# Side-chain swaps in a minibinder for an HxlR family regulator

The target was an HxlR family transcriptional regulator from Bacteroidales.

Target sequence: MNRTTIEDAVFPDCPIRNIMARISDKWSLLVIYTLDKSEKEPVRFKELQRQIPDISQKMLTVTLRTLEEDGYVTRTIYPEVPPRVEYSLTERAKSLLPHINSLIGWALENAGAIIKDRKEANRR

Starting binder sequence: SEAEKLKDQSEDKLIELIENVKDFIKKLEAEDDKKELKKLLKKFKKEAKKMLKELAKYGVEDNLAMGLFFVQQAADKYRKKMAAQ

Predicted complex (target, then binder):
């Protein structure tokens, strides 16, 4: 809270920082990645939820809404009874994926050491 | 506190999962035989599923999400390796 407040005072409306913050949510990245790896597009809500273990329906709903608002996901409604709703990636999201993959590669190499260092610092 | 203990245990399990993912990727890069690559994936998927279930039990959503993401990264590397053959 306090660190965020200080940074907001210096760069209150930085568009790049806002973009980074919105896509850095752990469920956002998982949803984008899962949609990209799906063999069948577009993907139904229940199928997407099934592919992301332990995501709640509420969290998946919020995450998909945010991704749709930012233009990363397209929500398609088919006029059936009951209506069928499916999701797919936009070209914007597909262009983002190589950058996400590069960062995750770095994180894979460094996350273990970072977590270990954090634990040692908390002991002092 | 109990919450701090669960978080610490979750981090230990996440580190273990990360090392398993890294080991799998190294084995993928060193192996060119499609039959052996399929065996490596089968073994990895079984172990990863077990570790993810254990990770989920601690109830630390951030760590579970991170573990899921790394496992998916490993699967993606396998698919790219197989497609290049």
């Amino acid at each position: 809270m306090n660190r965020t407040t200080i940074e907001d005072a210096v760069f209150p409306d930085c568009p790049i920082r806002n973009i980074m913050a919105r896509i850095s949510d752990k469920w956002s990245l998982l949803v984008i990645y899962t949609l990209d790896k799906s063999e069948k597009e577009p993907v139904r809500f229940k199928e997407l939820q099934r592919q992301i273990p332990d995501i709640s329906q509420k969290m998946l709903t919020v995450t998909l809404r945010t991704l749709e608002e930012d233009g990363y996901v397209t929500r398609t409604i088919y006029p059936e009874v009951p209506p069928r709703v499916e999701y797919s990636l936009t070209e914007r999201a597909k262009s983002l994926l190589p950058h996400i993959n590069s960062l995750i590669g770095w994180a894979l190499e460094n996350a273990g050491a970072i977590i270990k260092d954090r634990k040692e610092a908390n002991r002092r | 506190s109990e919450a701090e203990k669960l978080k610490d245990q979750s981090e230990d399990k996440l580190i273990e999962l990360i090392e398993n993912v890294k080991d799998f990727i190294k084995k993928l890069e060193a192996e060119d035989d499609k039959k052996e690559l399929k065996k490596l994936l089968k073994k990895f998927k079984k172990e990863a599923k077990k570790m993810l279930k254990e990770l989920a039990k601690y109830g630390v959503e951030d760590n579970l999400a991170m573990g899921l993401f790394f496992v998916q990264q490993a699967a993606d590397k396998y698919r790219k390796k197989m497609a290049a053959q």

All structures and effects on binding described here came from computation, not from experiment.

## 1. R79V

The first swap replaced Arg79, on the binder's third helix, with a small, nonpolar valine. The starting sequence, which served as the first template, could not be placed reliably on the target, so Arg79 had no known partners.

The swap was predicted to be neutral. The binder's placement remained uncertain, and Arg79 stayed.

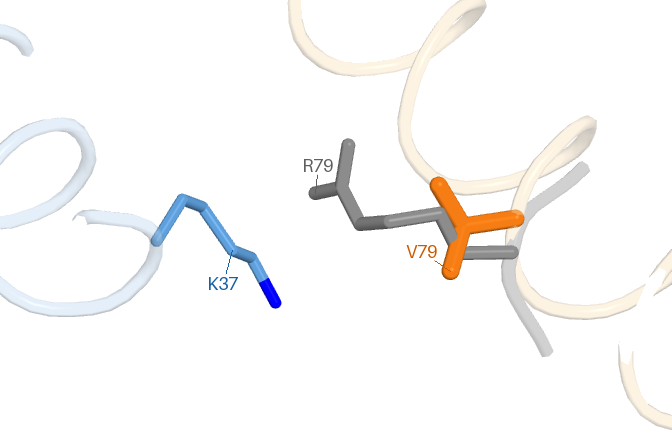
R79V near target Lys37, with the old side chain in gray, the new one in orange and target residues in blue. Here and below, any dashes link polar atoms that lie close in one sampled model; the text goes by what most predictions agree on, which may be fewer bonds.

## 2. L64F

Binder Leu64, also on helix 3 and also without assignable contacts, became a larger, aromatic phenylalanine.

The prediction showed neither gain nor loss, and the template stood. With no settled binding mode, this design said little about what the position would prefer in a formed interface.

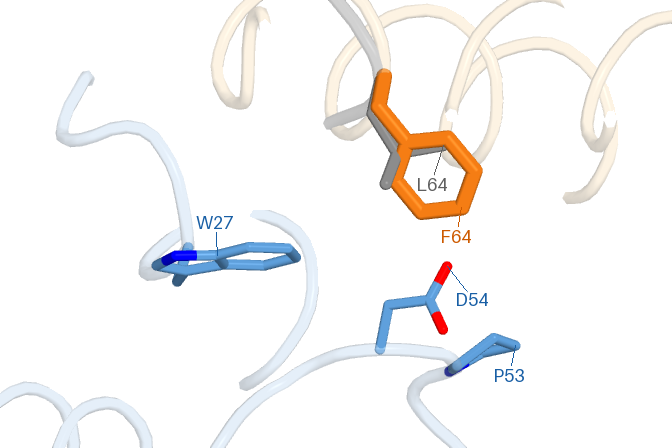
L64F with target Trp27, Pro53 and Asp54.

## 3. Q73Y

Tyrosine replaced Gln73, a flexible polar residue midway along the binder's helix 3 whose partners were likewise unknown.

The result was a large predicted gain, and this design became the template. The binder now had a defined position, with Tyr73 lying against target Asn101, Ile104, Gly105 and Leu108. Glycine leaves a shallow hollow on a helix surface, and a broad ring probably covered that hollow and its nonpolar rim better than glutamine could.

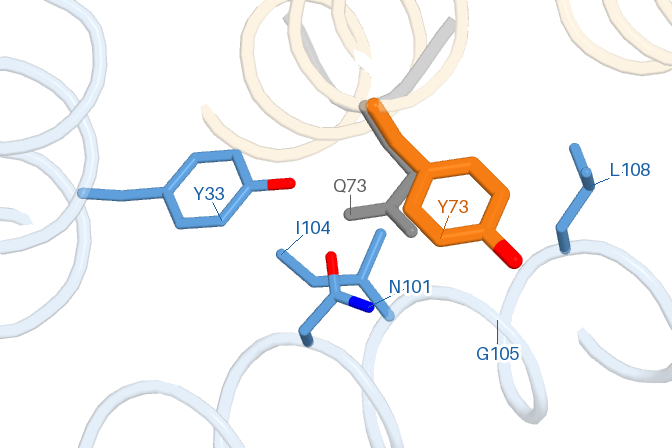
Q73Y with target Tyr33, Asn101, Ile104, Gly105 and Leu108.

## 4. F69L

One turn away, binder Phe69 rested on target Leu29, Leu30, Tyr33 and Ile104. It was swapped for leucine, still hydrophobic but smaller.

This was predicted to be beneficial, and Leu69 was carried forward. In this model it touched target Leu30 and Tyr33. A shorter list of partners did not explain the gain, though leucine may have fitted the nonpolar patch with less crowding than a rigid ring.

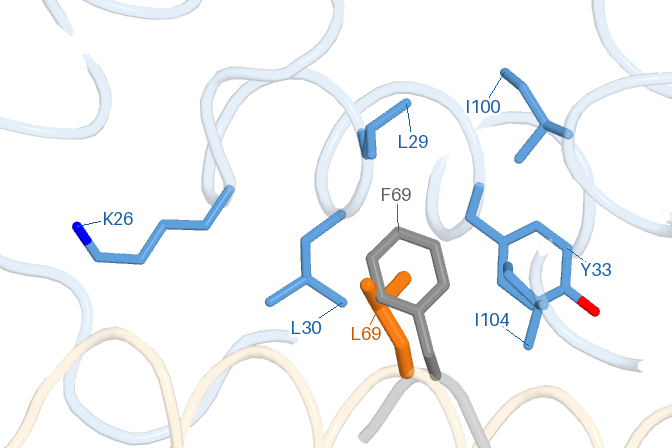
F69L amid target residues including Leu29, Leu30, Tyr33 and Ile104.

## 5. L68V

Binder Leu68, which lay against target Leu30 and the loop residue Pro53, was shortened to valine.

Predicted binding was about the same, so the template kept leucine. Valine reached the same partners, suggesting that leucine's extra length added little. Elsewhere, binder Arg79 met target Lys37, while binder Asp62 left target Lys26.

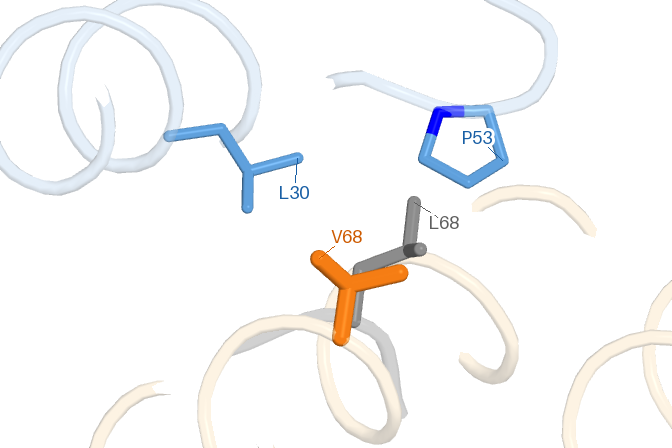
L68V beside target Leu30 and Pro53.

## 6. I15K

On the binder's first helix, Ile15 contacted target Ile115. This design put a lysine there.

The swap was predicted to be deleterious and was dropped. Lys15 still touched target Ile115, but a backbone hydrogen bond between binder Asp8 and target Lys119 disappeared. A flexible, charged side chain was probably a poorer match for the target's isoleucine than a compact hydrocarbon.

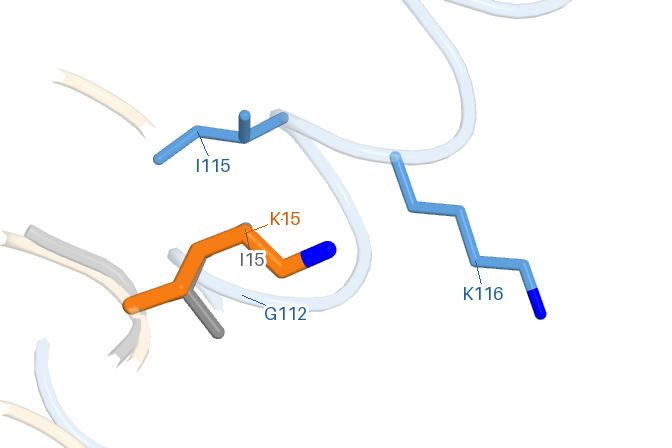
I15K with target Gly112, Ile115 and Lys116.

## 7. E11A

Binder Glu11, a turn earlier on helix 1, leaned on target Ile115 and Lys119. Alanine removed its charge and most of its length.

The change came out neutral in the prediction, leaving the template as it was. Ala11 only grazed target Ile115, and the links from binder Asp8 to target Lys119 and from binder Asp62 to target Lys26 were lost. These outlying contacts apparently contributed little.

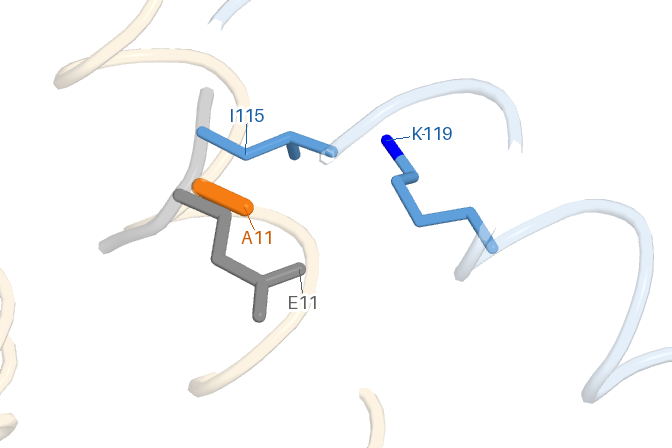
E11A beside target Ile115 and Lys119.

## 8. L68R+Q72L

Two helix 3 residues changed together. Binder Leu68, next to target Leu30 and Pro53, became arginine. Binder Gln72, which touched target Tyr33 and hydrogen-bonded to Thr34, became leucine.

The pair brought a predicted gain, and both swaps entered the template. Arg68 kept the old packing and added a salt bridge to target Asp54, while Leu72 stayed on target Tyr33 without the hydrogen bond. Arginine plausibly suited the site because its stem could cover nonpolar surface while its tip reached the acid. This design alone could not divide the credit between the swaps.

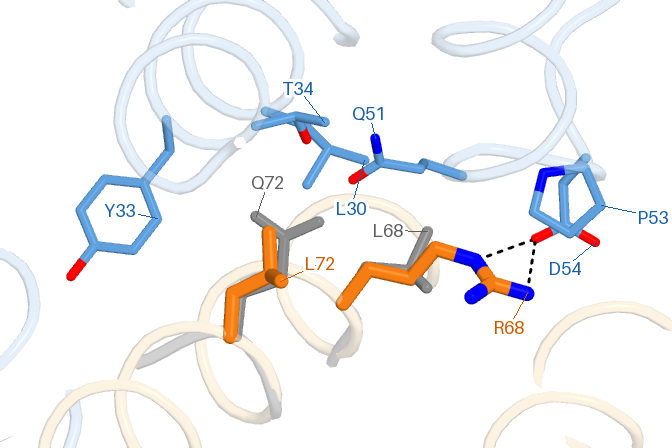
L68R+Q72L with target Leu30, Tyr33, Thr34, Gln51, Pro53 and Asp54.

## 9. I18Y

Ile18, on binder helix 1, sat against target Leu108. It was exchanged for the much bulkier tyrosine.

A large predicted loss followed, and isoleucine was retained. Tyr18 contacted target Ala111 instead. Binder Asp8 lost a salt bridge to target Lys119, and binder Glu11 lost its packing on target Ile115 and Lys119, although binder Asp62 paired with target Lys26. The ring was probably too big for the space and displaced helix 1.

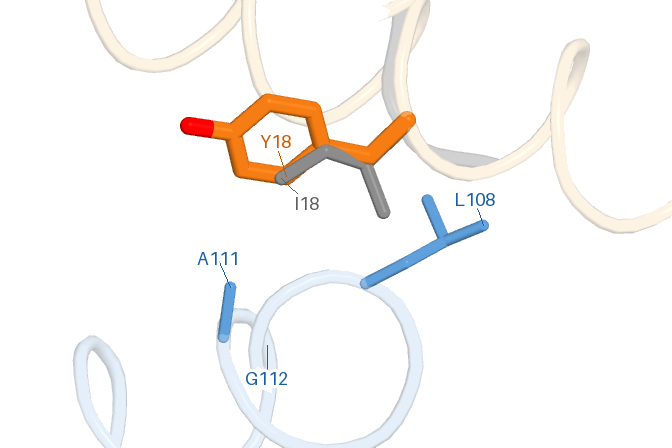
I18Y with target Leu108, Ala111 and Gly112.

## 10. D8M+Y73T

Methionine replaced binder Asp8, which held target Lys119 through a salt bridge and a backbone hydrogen bond. At the same time, threonine replaced binder Tyr73, which spanned target Tyr33, Asn101, Ile104, Gly105 and Leu108.

Together they were predicted to be deleterious, and neither was kept. Met8 found no lasting partner, and Thr73 merely brushed target Tyr33 and Ile104. Binder Glu11 stopped packing against target Lys119, while binder Lys22 reached target Glu109. Given design 3, losing the ring was a likely cause, but the two swaps were not separated.

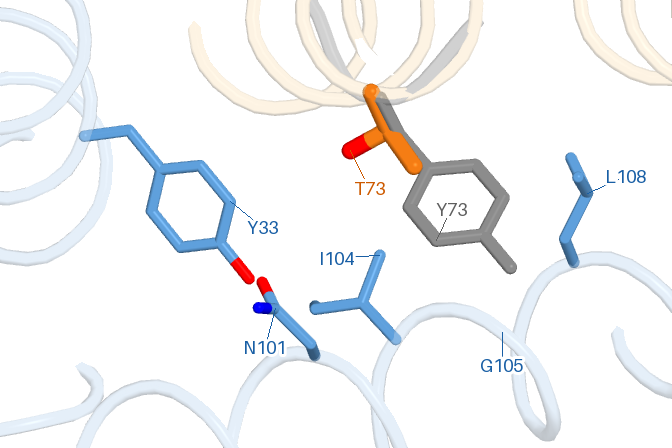
Y73T with target Tyr33, Asn101, Ile104, Gly105 and Leu108.

## 11. R68I

Binder Arg68 lay along target Leu30 and Pro53 and paired with Asp54. It became isoleucine, with binder Leu72 left in place.

This gave a predicted loss, so arginine stayed. Ile68 preserved the nonpolar contacts but could not form the salt bridge. Binder Glu11, Ile18 and Glu61 also lost interactions, while Asp62 gained one. Since valine had matched leucine here and isoleucine fell short of arginine, reaching target Asp54 with a positive charge seemed to matter more than the choice of hydrocarbon.

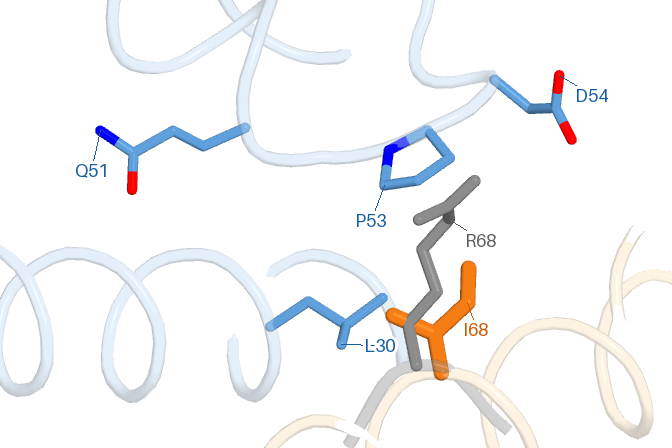
R68I with target Leu30, Gln51, Pro53 and Asp54.

## 12. K22R

Lys22, on binder helix 1, touched target Leu108. Arginine offered the same charge with a longer reach.

The swap was predicted to be neutral and was not adopted. Arg22 kept the contact and added a salt bridge to target Glu109. An exposed ion pair competes with water, which may be why this one brought no clear benefit.

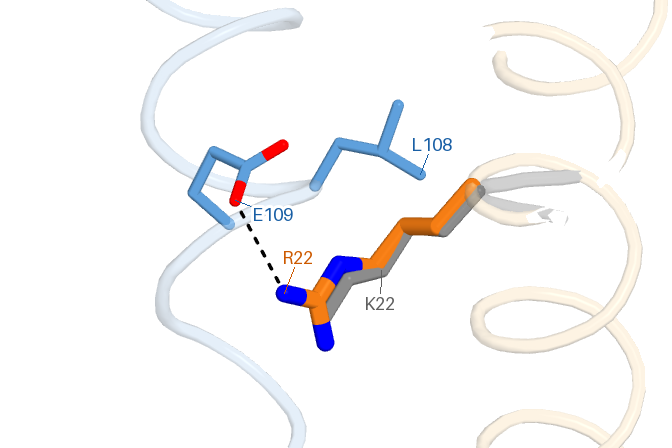
K22R beside target Leu108 and Glu109.

## 13. F70Y

Phe70, on binder helix 3, nestled among target Ile104, Ala107 and Leu108. Tyrosine added just a hydroxyl to its ring.

That addition was predicted to be strongly deleterious, and the template kept phenylalanine. Tyr70 still met target Ile104 and Leu108 but no longer Ala107, and binder Asp8 lost its salt bridge to target Lys119. The ring's tip probably occupied a snug, nonpolar space with neither room nor a hydrogen-bond partner for a hydroxyl.

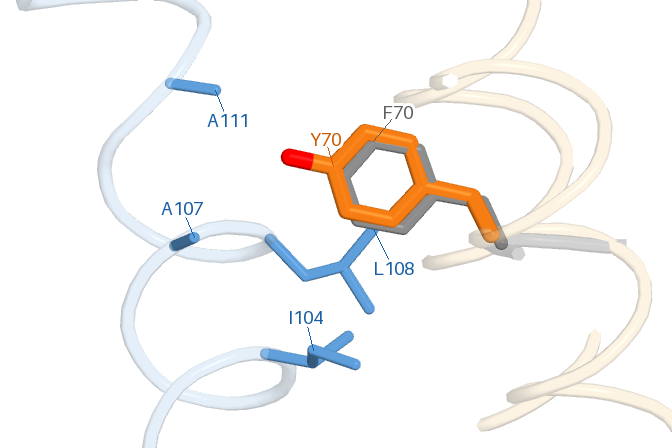
F70Y with target Ile104, Ala107, Leu108 and Ala111.

## 14. A65I

Near the start of helix 3, binder Ala65 touched only target Trp27. It was enlarged to isoleucine.

The swap was predicted to be beneficial, making this design the new template. Ile65 reached target Lys26 and Leu30 as well as Trp27, probably filling space that alanine had left empty. The Asp8 salt bridge to target Lys119 vanished here too, suggesting that the binder could do without it.

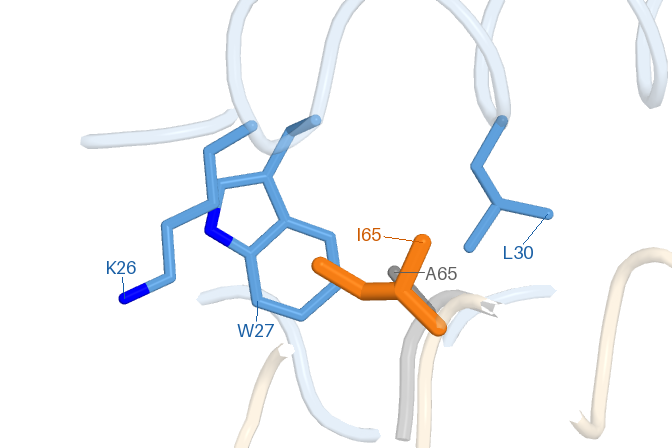
A65I with target Lys26, Trp27 and Leu30.

## 15. D76Y

Farther along helix 3, binder Asp76 sat against target Lys37 and formed a salt bridge with it. Tyrosine took its place.

The outcome was a predicted loss, and aspartate remained. Tyr76 turned to target Asn101, and packing was lost between binder Leu64, Arg68 and Leu72 and target Asp54, Leu30 and Thr34, respectively. New salt bridges, from binder Asp62 to target Lys26 and binder Arg79 to target Asp36, did not compensate. The original charge pair may have helped keep helix 3 seated, or the ring may have nudged it aside.

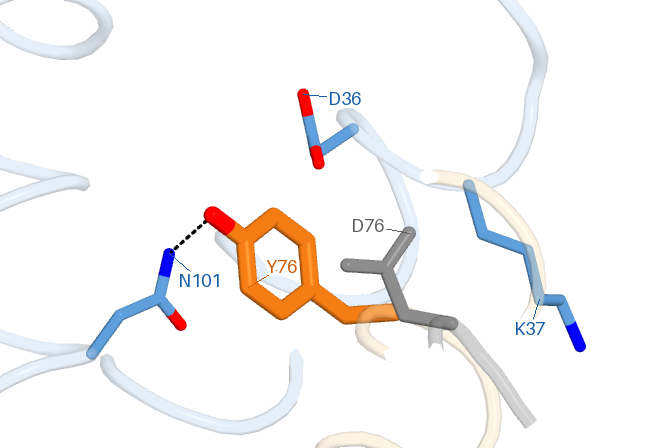
D76Y with target Asp36, Lys37 and Asn101.

## 16. D62Q+F70S

Binder Asp62, in only glancing contact with target Lys26, became glutamine. Binder Phe70, set against target Ile104, Ala107 and Leu108, became serine.

The predicted loss was large, and both swaps were discarded. Gln62 had no consistent contact, Ser70 scarcely reached target Leu108, and binder Val21 and Lys22 came away from that same leucine. Emptying the phenylalanine's site was the likelier cause, although a contribution from D62Q could not be excluded.

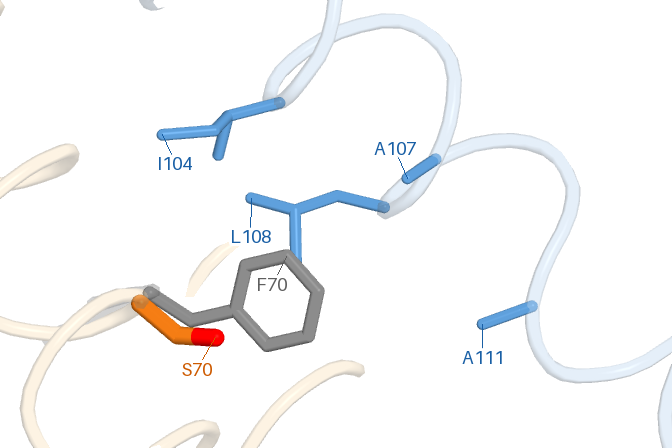
F70S with target Ile104, Ala107, Leu108 and Ala111.

## 17. L69K

In the current template, binder Leu69 was surrounded by target Leu29, Leu30, Tyr33 and Ile104. It was swapped for lysine.

This was predicted to be strongly deleterious, so leucine stayed. Lys69 made only faint contact with target Leu29 and Ile104. Binder Ile18 and Glu61 lost their packing, and binder Asp76 ended up near the similarly charged target Asp36. The cost of burying a charge in a hydrophobic patch probably unsettled the wider interface.

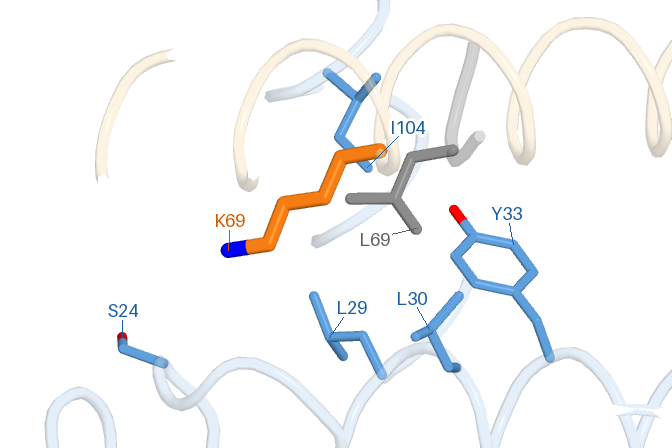
L69K with target Ser24, Leu29, Leu30, Tyr33 and Ile104.

## The final sequence and what the target favors

The best design overall was design 14, carrying A65I+L68R+F69L+Q72L+Q73Y. It showed a large predicted gain over the start and had a confidently modelled interface.

Final binder sequence: SEAEKLKDQSEDKLIELIENVKDFIKKLEAEDDKKELKKLLKKFKKEAKKMLKELAKYGVEDNLIMGRLFVLYAADKYRKKMAAQ

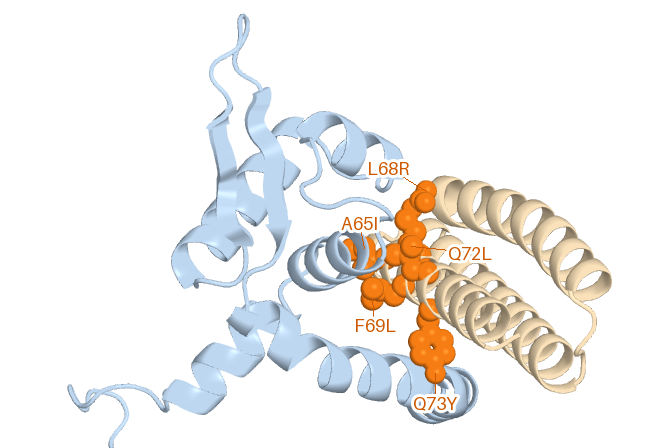
The final complex, with the target in pale blue, the binder in pale orange and side chains that differ from the start as orange spheres.

The predictions favored a largely hydrophobic face on binder helix 3, with each side chain sized to its site. Tyr73 lay across target Gly105 and its neighbors, Phe70 met target Ile104, Ala107 and Leu108, Leu69 fitted the patch around target Leu30 and Tyr33, and Ile65 filled in beside target Trp27. Binder Leu72 also lay on target Tyr33, though its own contribution was never isolated. Helix 1 supported this face with Ile15 and Ile18 against target Ile115 and Leu108.

Around that core, the predictions favored complementary charges, with binder Arg68 facing target Asp54 and binder Asp76 facing target Lys37. Other charged contacts seemed optional, since trimming binder Glu11 or adding a salt bridge from position 22 changed little.

The changes to avoid, by these predictions, were lysine at binder positions 15 or 69, tyrosine at 18 or 76, a smaller polar residue at 73, and polarity at 70, where even one added hydroxyl brought a large predicted loss.